Researcher: The target is a polymerase beta nucleotidyltransferase domain-containing protein from Spirochaetota: MDIDISRVREFLREKQARRRSRLEERLKQAQEDAGRIIEHFGRRYSPRRIYQWGSLVETRNFSEISDIDIGVEGLSGPEQYFAMLGDAMSMTRFPVDLLELDKLGAETADHIRRRGRLVYERPAAG

The starting binder is a nanobody, numbered sequentially along its chain: QVQLQESGGGLVQAGGSLRVSCAASGRLNKNTFMAWFRQAPGKEREFLAAMSRYDQIWYGDSVRGRFTISRDYAKNSVDLQLDGLRPEDTAVYYCAAFTLLRRGGGVDLEEYWGQGTQVTVSS

The predicted pose of the binder on its target:
């Protein structure tokens, strides 16, 4: 059985290049969706802060199964949380993780704040 | 399909404590929230507490500091500890599960309810 190692390497490179291209397009789409969601949250709900975190921030970790990960602070109650989650789910086909940071354990919330990026902060009351 | 079973209700003297538990079975997803409500005769159903799969916790205003929601990993249940009970806390206590799902061009809320467990607080 004769195996052409250079042909095998070329096939694997081509397959990996196509996967990388599909992931880059998927990442771009997820980032665009996340941006629209964050803008919508700020405009409609005026939370105190919004963080983006996870593989849309640390993009070397992005994969075919990655979620849009958003943390928020300063909601008025669970009804607003559900409304925001519903809005986000309707604005993207990507899975959405929406976490209200002030409703989590302190260690978990602090981790998200440190690893995430602050992308919205409510203007100070005058 | 989600099935909910409450337990732990009963009769207790004023000032006493009870723990009500909710076991859930069936198909749960990351967007499923477990909640406790109660309904006294002649009153509307009242929100008490909710917990997400990520252990985010919400409490209703009327039970601040007296009731505690928690997850019991050994029993795989979501529990509500009822402390400092008063006759006004007499009600049927309901477990609920809420799941957001994409359907059609929108997002629907599916809700599942247990049968309720009676808590009666005597003076």
């Amino acid at each position: 059985m004769d195996i052409d190692i250079s042909r095998v390497r070329e096939f694997l490179r081509e397959k990996q290049a196509r996967r990388r291209s599909r992931l880059e397009e998927r990442l771009k789409q997820a980032q665009e969706d996340a941006g629209r969601i964050i803008e919508h949250f700020g405009r409609r709900y005026s939370p105190r802060r919004i963080y983006q975190w996870g593989s849309l921030v640390e993009t070397r970790n992005f994969s075919e199964i990655s979620d849009i990960d958003i943390g928020v602070e300063g909601l008025s109650g669970p009804e607003q949380y559900f409304a925001m989650l519903g809005d986000a789910m309707s604005m993207t086909r990507f899975p959405v993780d929406l976490l209200e940071l002030d409703k989590l354990g302190a260690e978990t919330a602090d981790h998200i704040r440190r690893r995430g990026r602050l992308v919205y902060e409510r203007p100070a009351a005058g | 399909q989600v099935q909910l079973q409450e337990s732990g209700g009963g009769l207790v003297q004023a000032g006493g404590s009870l723990r009500v538990s909710c076991a859930a079975s069936g198909r749960l997803n990351k967007n499923t929230f477990m909640a406790w409500f109660r309904q006294a005769p002649g009153k509307e159903r009242e929100f008490l507490a909710a917990m997400s799969r990520y252990d985010q916790i919400w409490y209703g205003d009327s039970v601040r500091g007296r009731f505690t929601i928690s997850r019991d990993y050994a029993k795989n249940s979501v529990d509500l500890q009822l402390d400092g009970l008063r006759p006004e806390d007499t009600a049927v206590y309901y477990c609920a599960a809420f799941t957001l799902l994409r359907r059609g061009g929108g997002v629907d809320l599916e809700e599942y309810w247990g049968q309720g467990t009676q808590v009666t607080v005597s003076s």

What does the site look like?

Modeller: The target offers a largely hydrophobic helical face, including P78, Y81, F82, L85 and M89. Beside it are a loop running through T92 to F94, a strand carrying D97, L99 and E100, and further loop residues D67, K103 and L104. All structures and effects here come from computation, not experiment. Each step is compared with the reference, the best design so far.

Researcher: Could F33K, D55Y and L100M weaken the interaction with the target?

Modeller: Yes, they likely weaken it greatly, and no reliable pose emerges. Binder F33 in CDR1 lies against target Y81, F82 and L85, where a charged lysine plausibly fits badly. Binder D55 only brushes target K103, and binder L100 meets target L85 and M89. The replacements' separate effects are unknown.

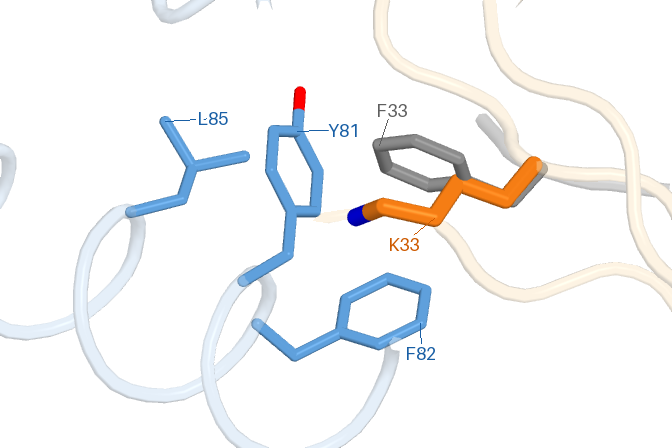
F33K overlaid on the reference pose near target Y81, F82 and L85, with the old side chain gray, the new one orange and target residues blue. These views use one predicted model apiece and draw its polar contacts as dashes; some don't hold up in repeat predictions, and the text doesn't count them.

Researcher: Are F33N and L100S expected to increase affinity?

Modeller: No, a large decrease is expected, with the binder's placement uncertain. Both put small polar side chains against the target's hydrophobic helix, probably leaving its L85 poorly covered.

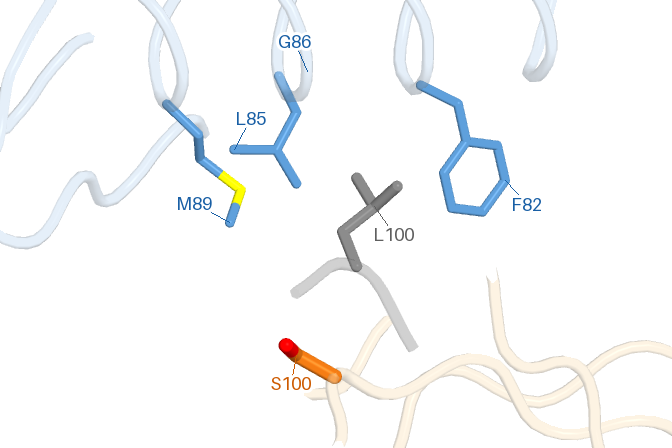
L100S overlaid on the reference pose near target F82, L85 and M89.

Researcher: Would I57W, W58V and R102S disrupt binding?

Modeller: Yes, predicted binding is severely disrupted, leaving no credible pose. In the reference's CDR2, I57 pairs its backbone with target K103, while W58 rests on target P78, Y81 and K103 and hydrogen-bonds to target E100. In CDR3, R102 hydrogen-bonds to the backbone of target M89, T92 and F94. Valine and serine are probably too short to take over from W58 and R102.

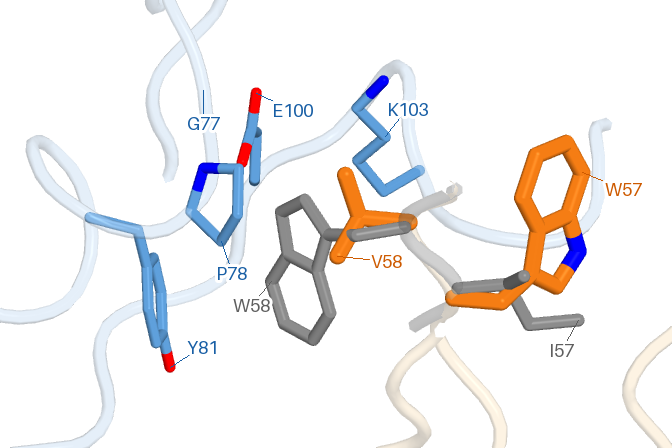
W58V and I57W overlaid on the reference pose near target P78, Y81, E100 and K103.

Researcher: Would ordering L100R and L101Y give me a better binder?

Modeller: No, a worse one is predicted. Binder R100 hydrogen-bonds to the backbone of target F82 and touches F82, G86 and M89, but gives up target L85. Binder Y101 makes no lasting contact, and binder R102 loses its packing on target R93. The new bond may not repay placing a charge on a hydrophobic surface.

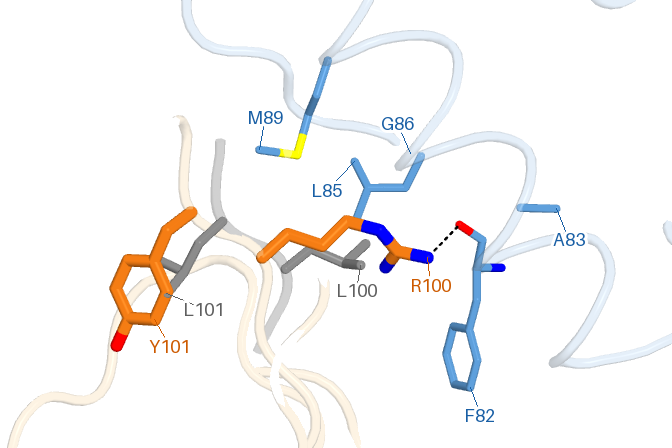
L100R and L101Y near target F82, L85, G86 and M89.

Researcher: Does the Q56V, I57L, R102Q variant show enhanced affinity over the reference?

Modeller: No, predicted affinity is greatly diminished, and the pose is unresolved. Binder Q56 hydrogen-bonds to target Y81 and the backbone of target E100, which valine's side chain cannot do. Glutamine at binder 102 also lacks arginine's reach and charge.

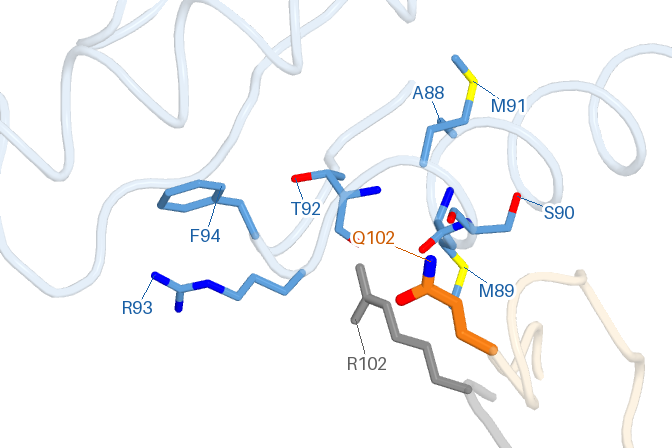
R102Q overlaid on the reference pose near target M89, T92, R93 and F94.

Researcher: Could N31L and R102Q weaken the interaction?

Modeller: Yes, they likely weaken it sharply, again without a dependable pose. Binder N31 only grazes target L85, M89 and V96, so suspicion falls on losing R102's backbone bonds, though this step does not isolate that.

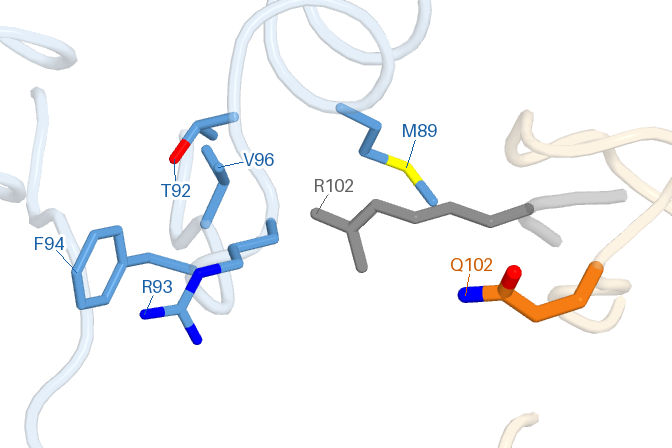
R102Q overlaid on the reference pose near target M89, T92, F94 and V96.

Researcher: Are Q56K and V107F expected to increase affinity?

Modeller: No, a steep decrease is expected, and the binder finds no settled position. Lysine at binder 56 would bring positive charge near target K103. Binder V107 in CDR3 sits against target M89 and S90, where phenylalanine may be too bulky.

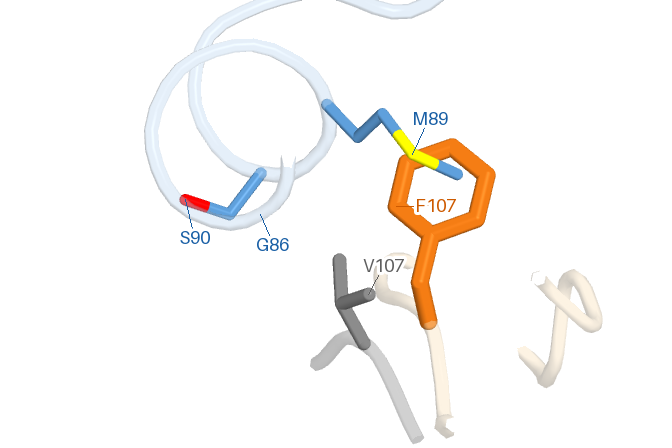
V107F overlaid on the reference pose near target G86, M89 and S90.

Researcher: Would F33I, I57T and L100D disrupt binding?

Modeller: Yes, modelled binding is badly disrupted, with no trustworthy pose. Aspartate would press a charge against target L85 and M89, and isoleucine removes the ring next to target Y81 and F82. Binder 57 bonds through its backbone, which threonine could in principle preserve.

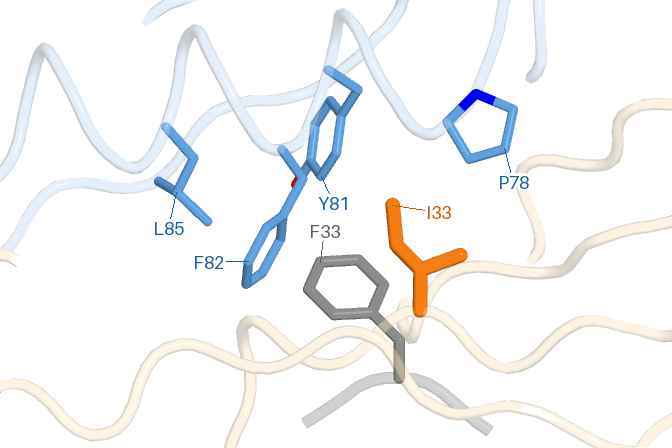
F33I near target P78, Y81, F82 and L85.

Researcher: Would ordering K30R and L100F give me a better binder?

Modeller: Yes, a better binder is predicted, and it becomes the reference. Binder R30 keeps lysine's salt bridges to target D67 and D97 and adds packing on D97. Binder F100 retains target L85 and M89 while reaching F82 and G86, and binder N31 settles against target L85. Fuller coverage of the helix plausibly helps, but either replacement could be responsible.

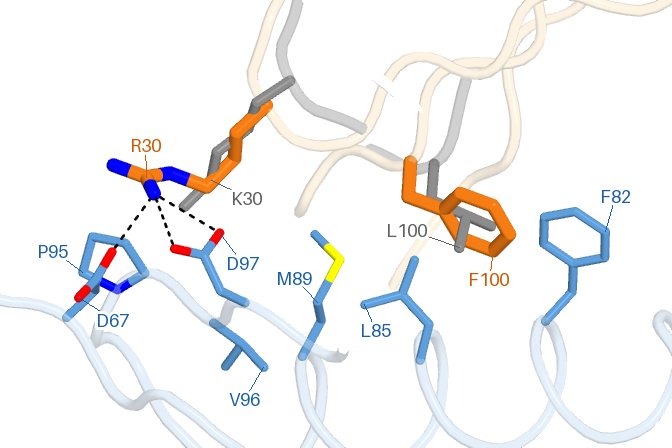
K30R and L100F near target D67, F82, L85, M89 and D97.

Researcher: Does the R30V, Q56M, R102V variant show enhanced affinity?

Modeller: No, computed affinity is far lower, and no convincing pose remains. These nonpolar side chains cannot reproduce the salt bridges of binder R30 or the hydrogen bonds of binder Q56 and R102.

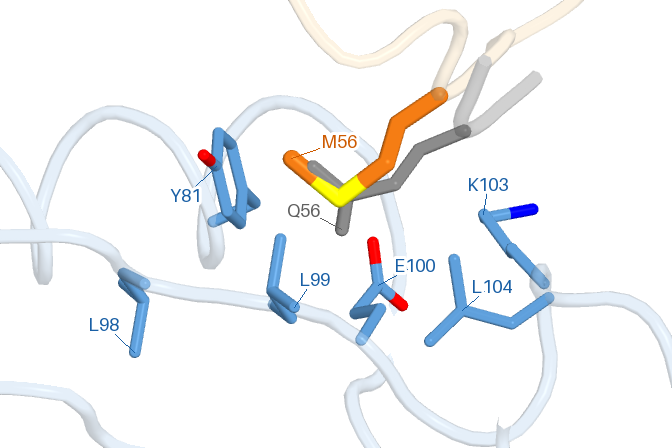
Q56M near target Y81, L99, E100, K103 and L104.

Researcher: Could R30N, Y54F and L101Q weaken the interaction?

Modeller: Yes, they likely weaken it. Binder N30 loses the salt bridges and merely skims target D97. Binder F54 still packs on target D97 and L99, but lacks the hydroxyl that bonded to D97. Binder Q101 has no stable contact. Binder N31 gains target M89, which apparently does not offset leaving D97 without those polar partners.

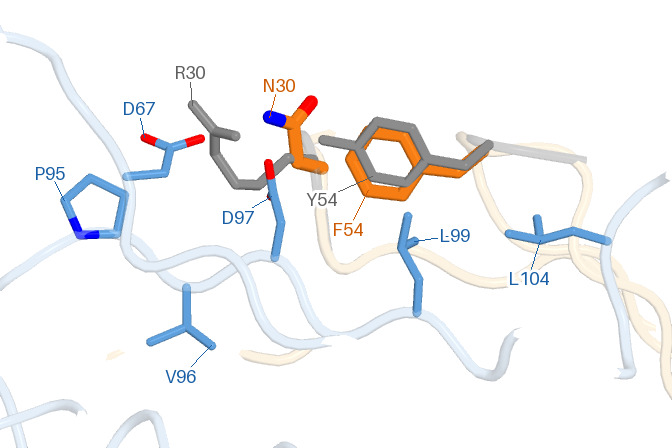
Y54F and R30N near target D67, D97 and L99.

Researcher: Are R30F, N31H and F33L expected to increase affinity?

Modeller: No, little change is expected, so the reference stays. Binder F30 lets go of the target, and binder L33 keeps only target F82. However, binder H31 adds target M89 to L85, and binder F47, Q56 and F98 gain packing on target P78, Y81 and F82, respectively. These gains may balance the losses, so the salt bridges appear dispensable in this combination.

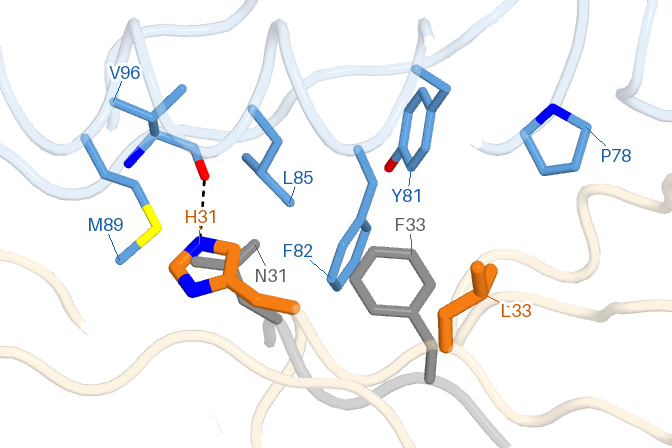
N31H and F33L near target Y81, F82, L85 and M89.

Researcher: Would R30D, Y54F and R102Y disrupt binding?

Modeller: Yes, severe disruption is predicted, with no clear pose. Aspartate at binder 30 would face the like charges of target D67 and D97. The binder also gives up Y54's hydroxyl and R102's guanidinium, so several causes are plausible.

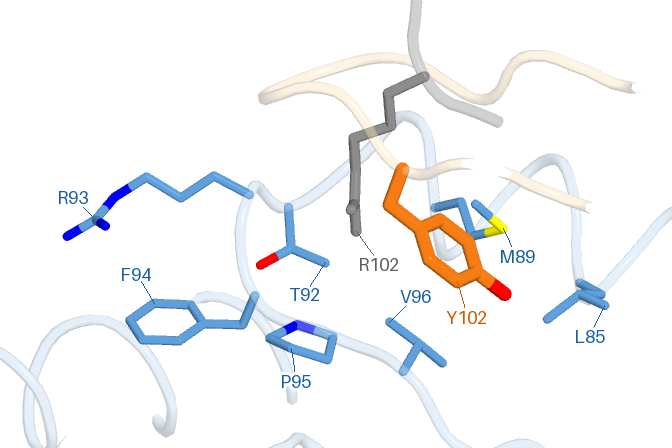
R102Y overlaid on the reference pose near target M89, T92, R93 and F94.

Researcher: Would ordering R102W and V107I give me a better binder?

Modeller: No, a much worse one is predicted, and its placement is unreliable. V107I is a modest enlargement beside target M89 and S90. The likelier cause is tryptophan, which cannot mimic arginine's fan of hydrogen bonds to the target backbone.

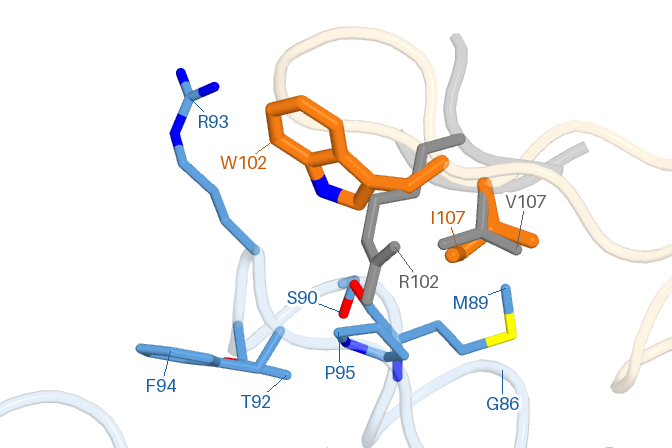
R102W and V107I near target M89, S90, T92 and F94.

Researcher: Does the N31Y, D55G, G105L variant show enhanced affinity?

Modeller: Yes, predicted affinity is enhanced, and this is the new reference. Binder Y31 keeps target L85, adds M89 and hydrogen-bonds to the backbone of target V96, although binder R30 loses its packing on target D97. Binder G55 only brushes target K103 and L104, and binder 105 stays out of steady contact. Tyrosine is the most visible explanation, but the other replacements could affect loop shape.

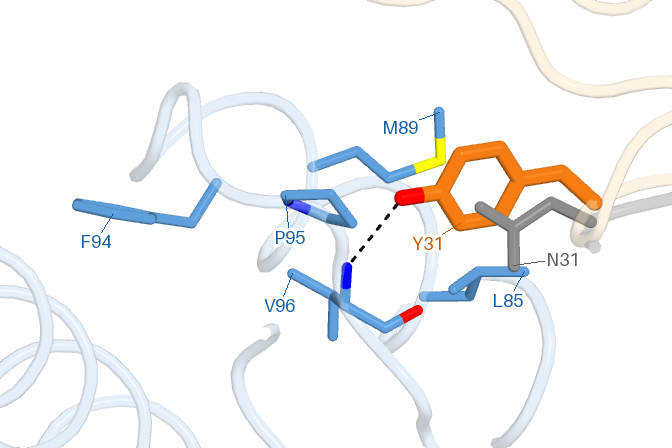
N31Y near target L85, M89 and V96.

Researcher: Could N29F, F100L and R102K weaken the interaction?

Modeller: Yes, they likely weaken it. Binder L100 keeps target M89 but loses F82 and L85. Binder K102 still bonds to the backbone of target M89 and T92, but loses the F94 bond and the R93 packing, so lysine looks a partial substitute. Binder V107 shifts from target S90 to G86, and binder 29 has no lasting contact either way.

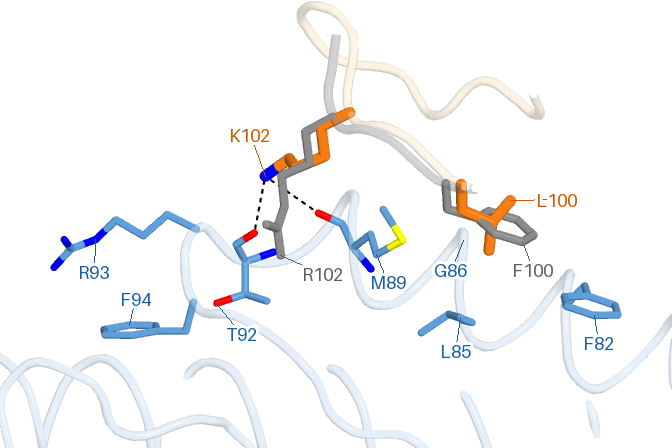
R102K and F100L near target F82, L85, M89, T92 and F94.

Researcher: Are G55S and F100A expected to increase affinity?

Modeller: No, a large decrease is expected. Binder A100 reaches only target M89, and binder F33 loses target L85, although binder L109 picks up target F82. Binder S55 only skims target K103, so thinner packing on the helix is the likelier cause.

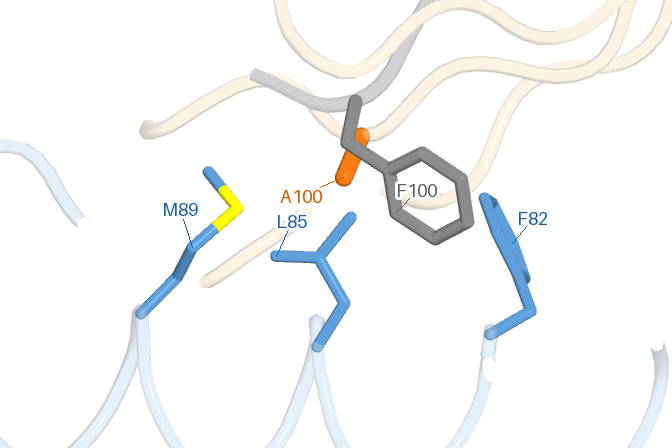
F100A near target F82, L85 and M89.

Researcher: Which design comes out best overall?

Modeller: The one carrying K30R, N31Y, D55G, L100F and G105L. It is predicted to bind better than the start, with moderate confidence in its interface: QVQLQESGGGLVQAGGSLRVSCAASGRLNRYTFMAWFRQAPGKEREFLAAMSRYGQIWYGDSVRGRFTISRDYAKNSVDLQLDGLRPEDTAVYYCAAFTFLRRGLGVDLEEYWGQGTQVTVSS

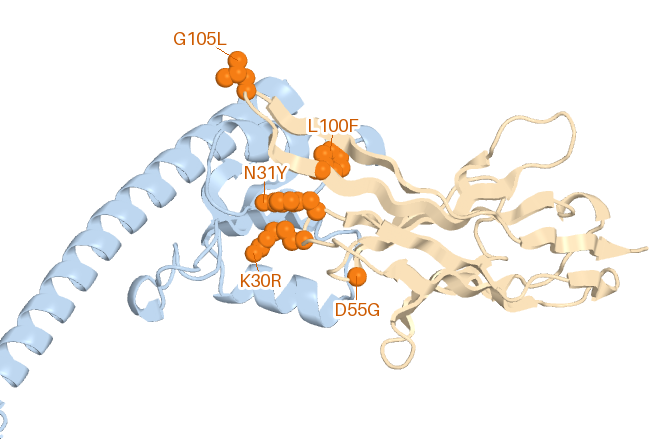
The whole final complex, with the target pale blue, the binder pale orange and side chains that differ from the start as orange spheres.

Researcher: What does this target want from a binder?

Modeller: The predictions favor broad hydrophobic coverage of target Y81, F82, L85 and M89, supplied by binder Y31, F33, W58 and F100, with V107 at the edge. Leucine at binder 33 is tolerated in one combination.

Around that patch, they favor binder R102 for the backbone of target M89, T92 and F94, and binder Q56 and W58 for hydrogen bonds around target Y81 and E100, with binder 57 pairing its backbone with target K103. Binder Y54 and a basic residue at 30 suit target D97, though the salt bridges seem negotiable.

They disfavor charged or small polar residues at binder 33 and 100, shrinking F100, acid at binder 30, and replacing Q56 or R102. Because every step combines replacements, these preferences remain inferences.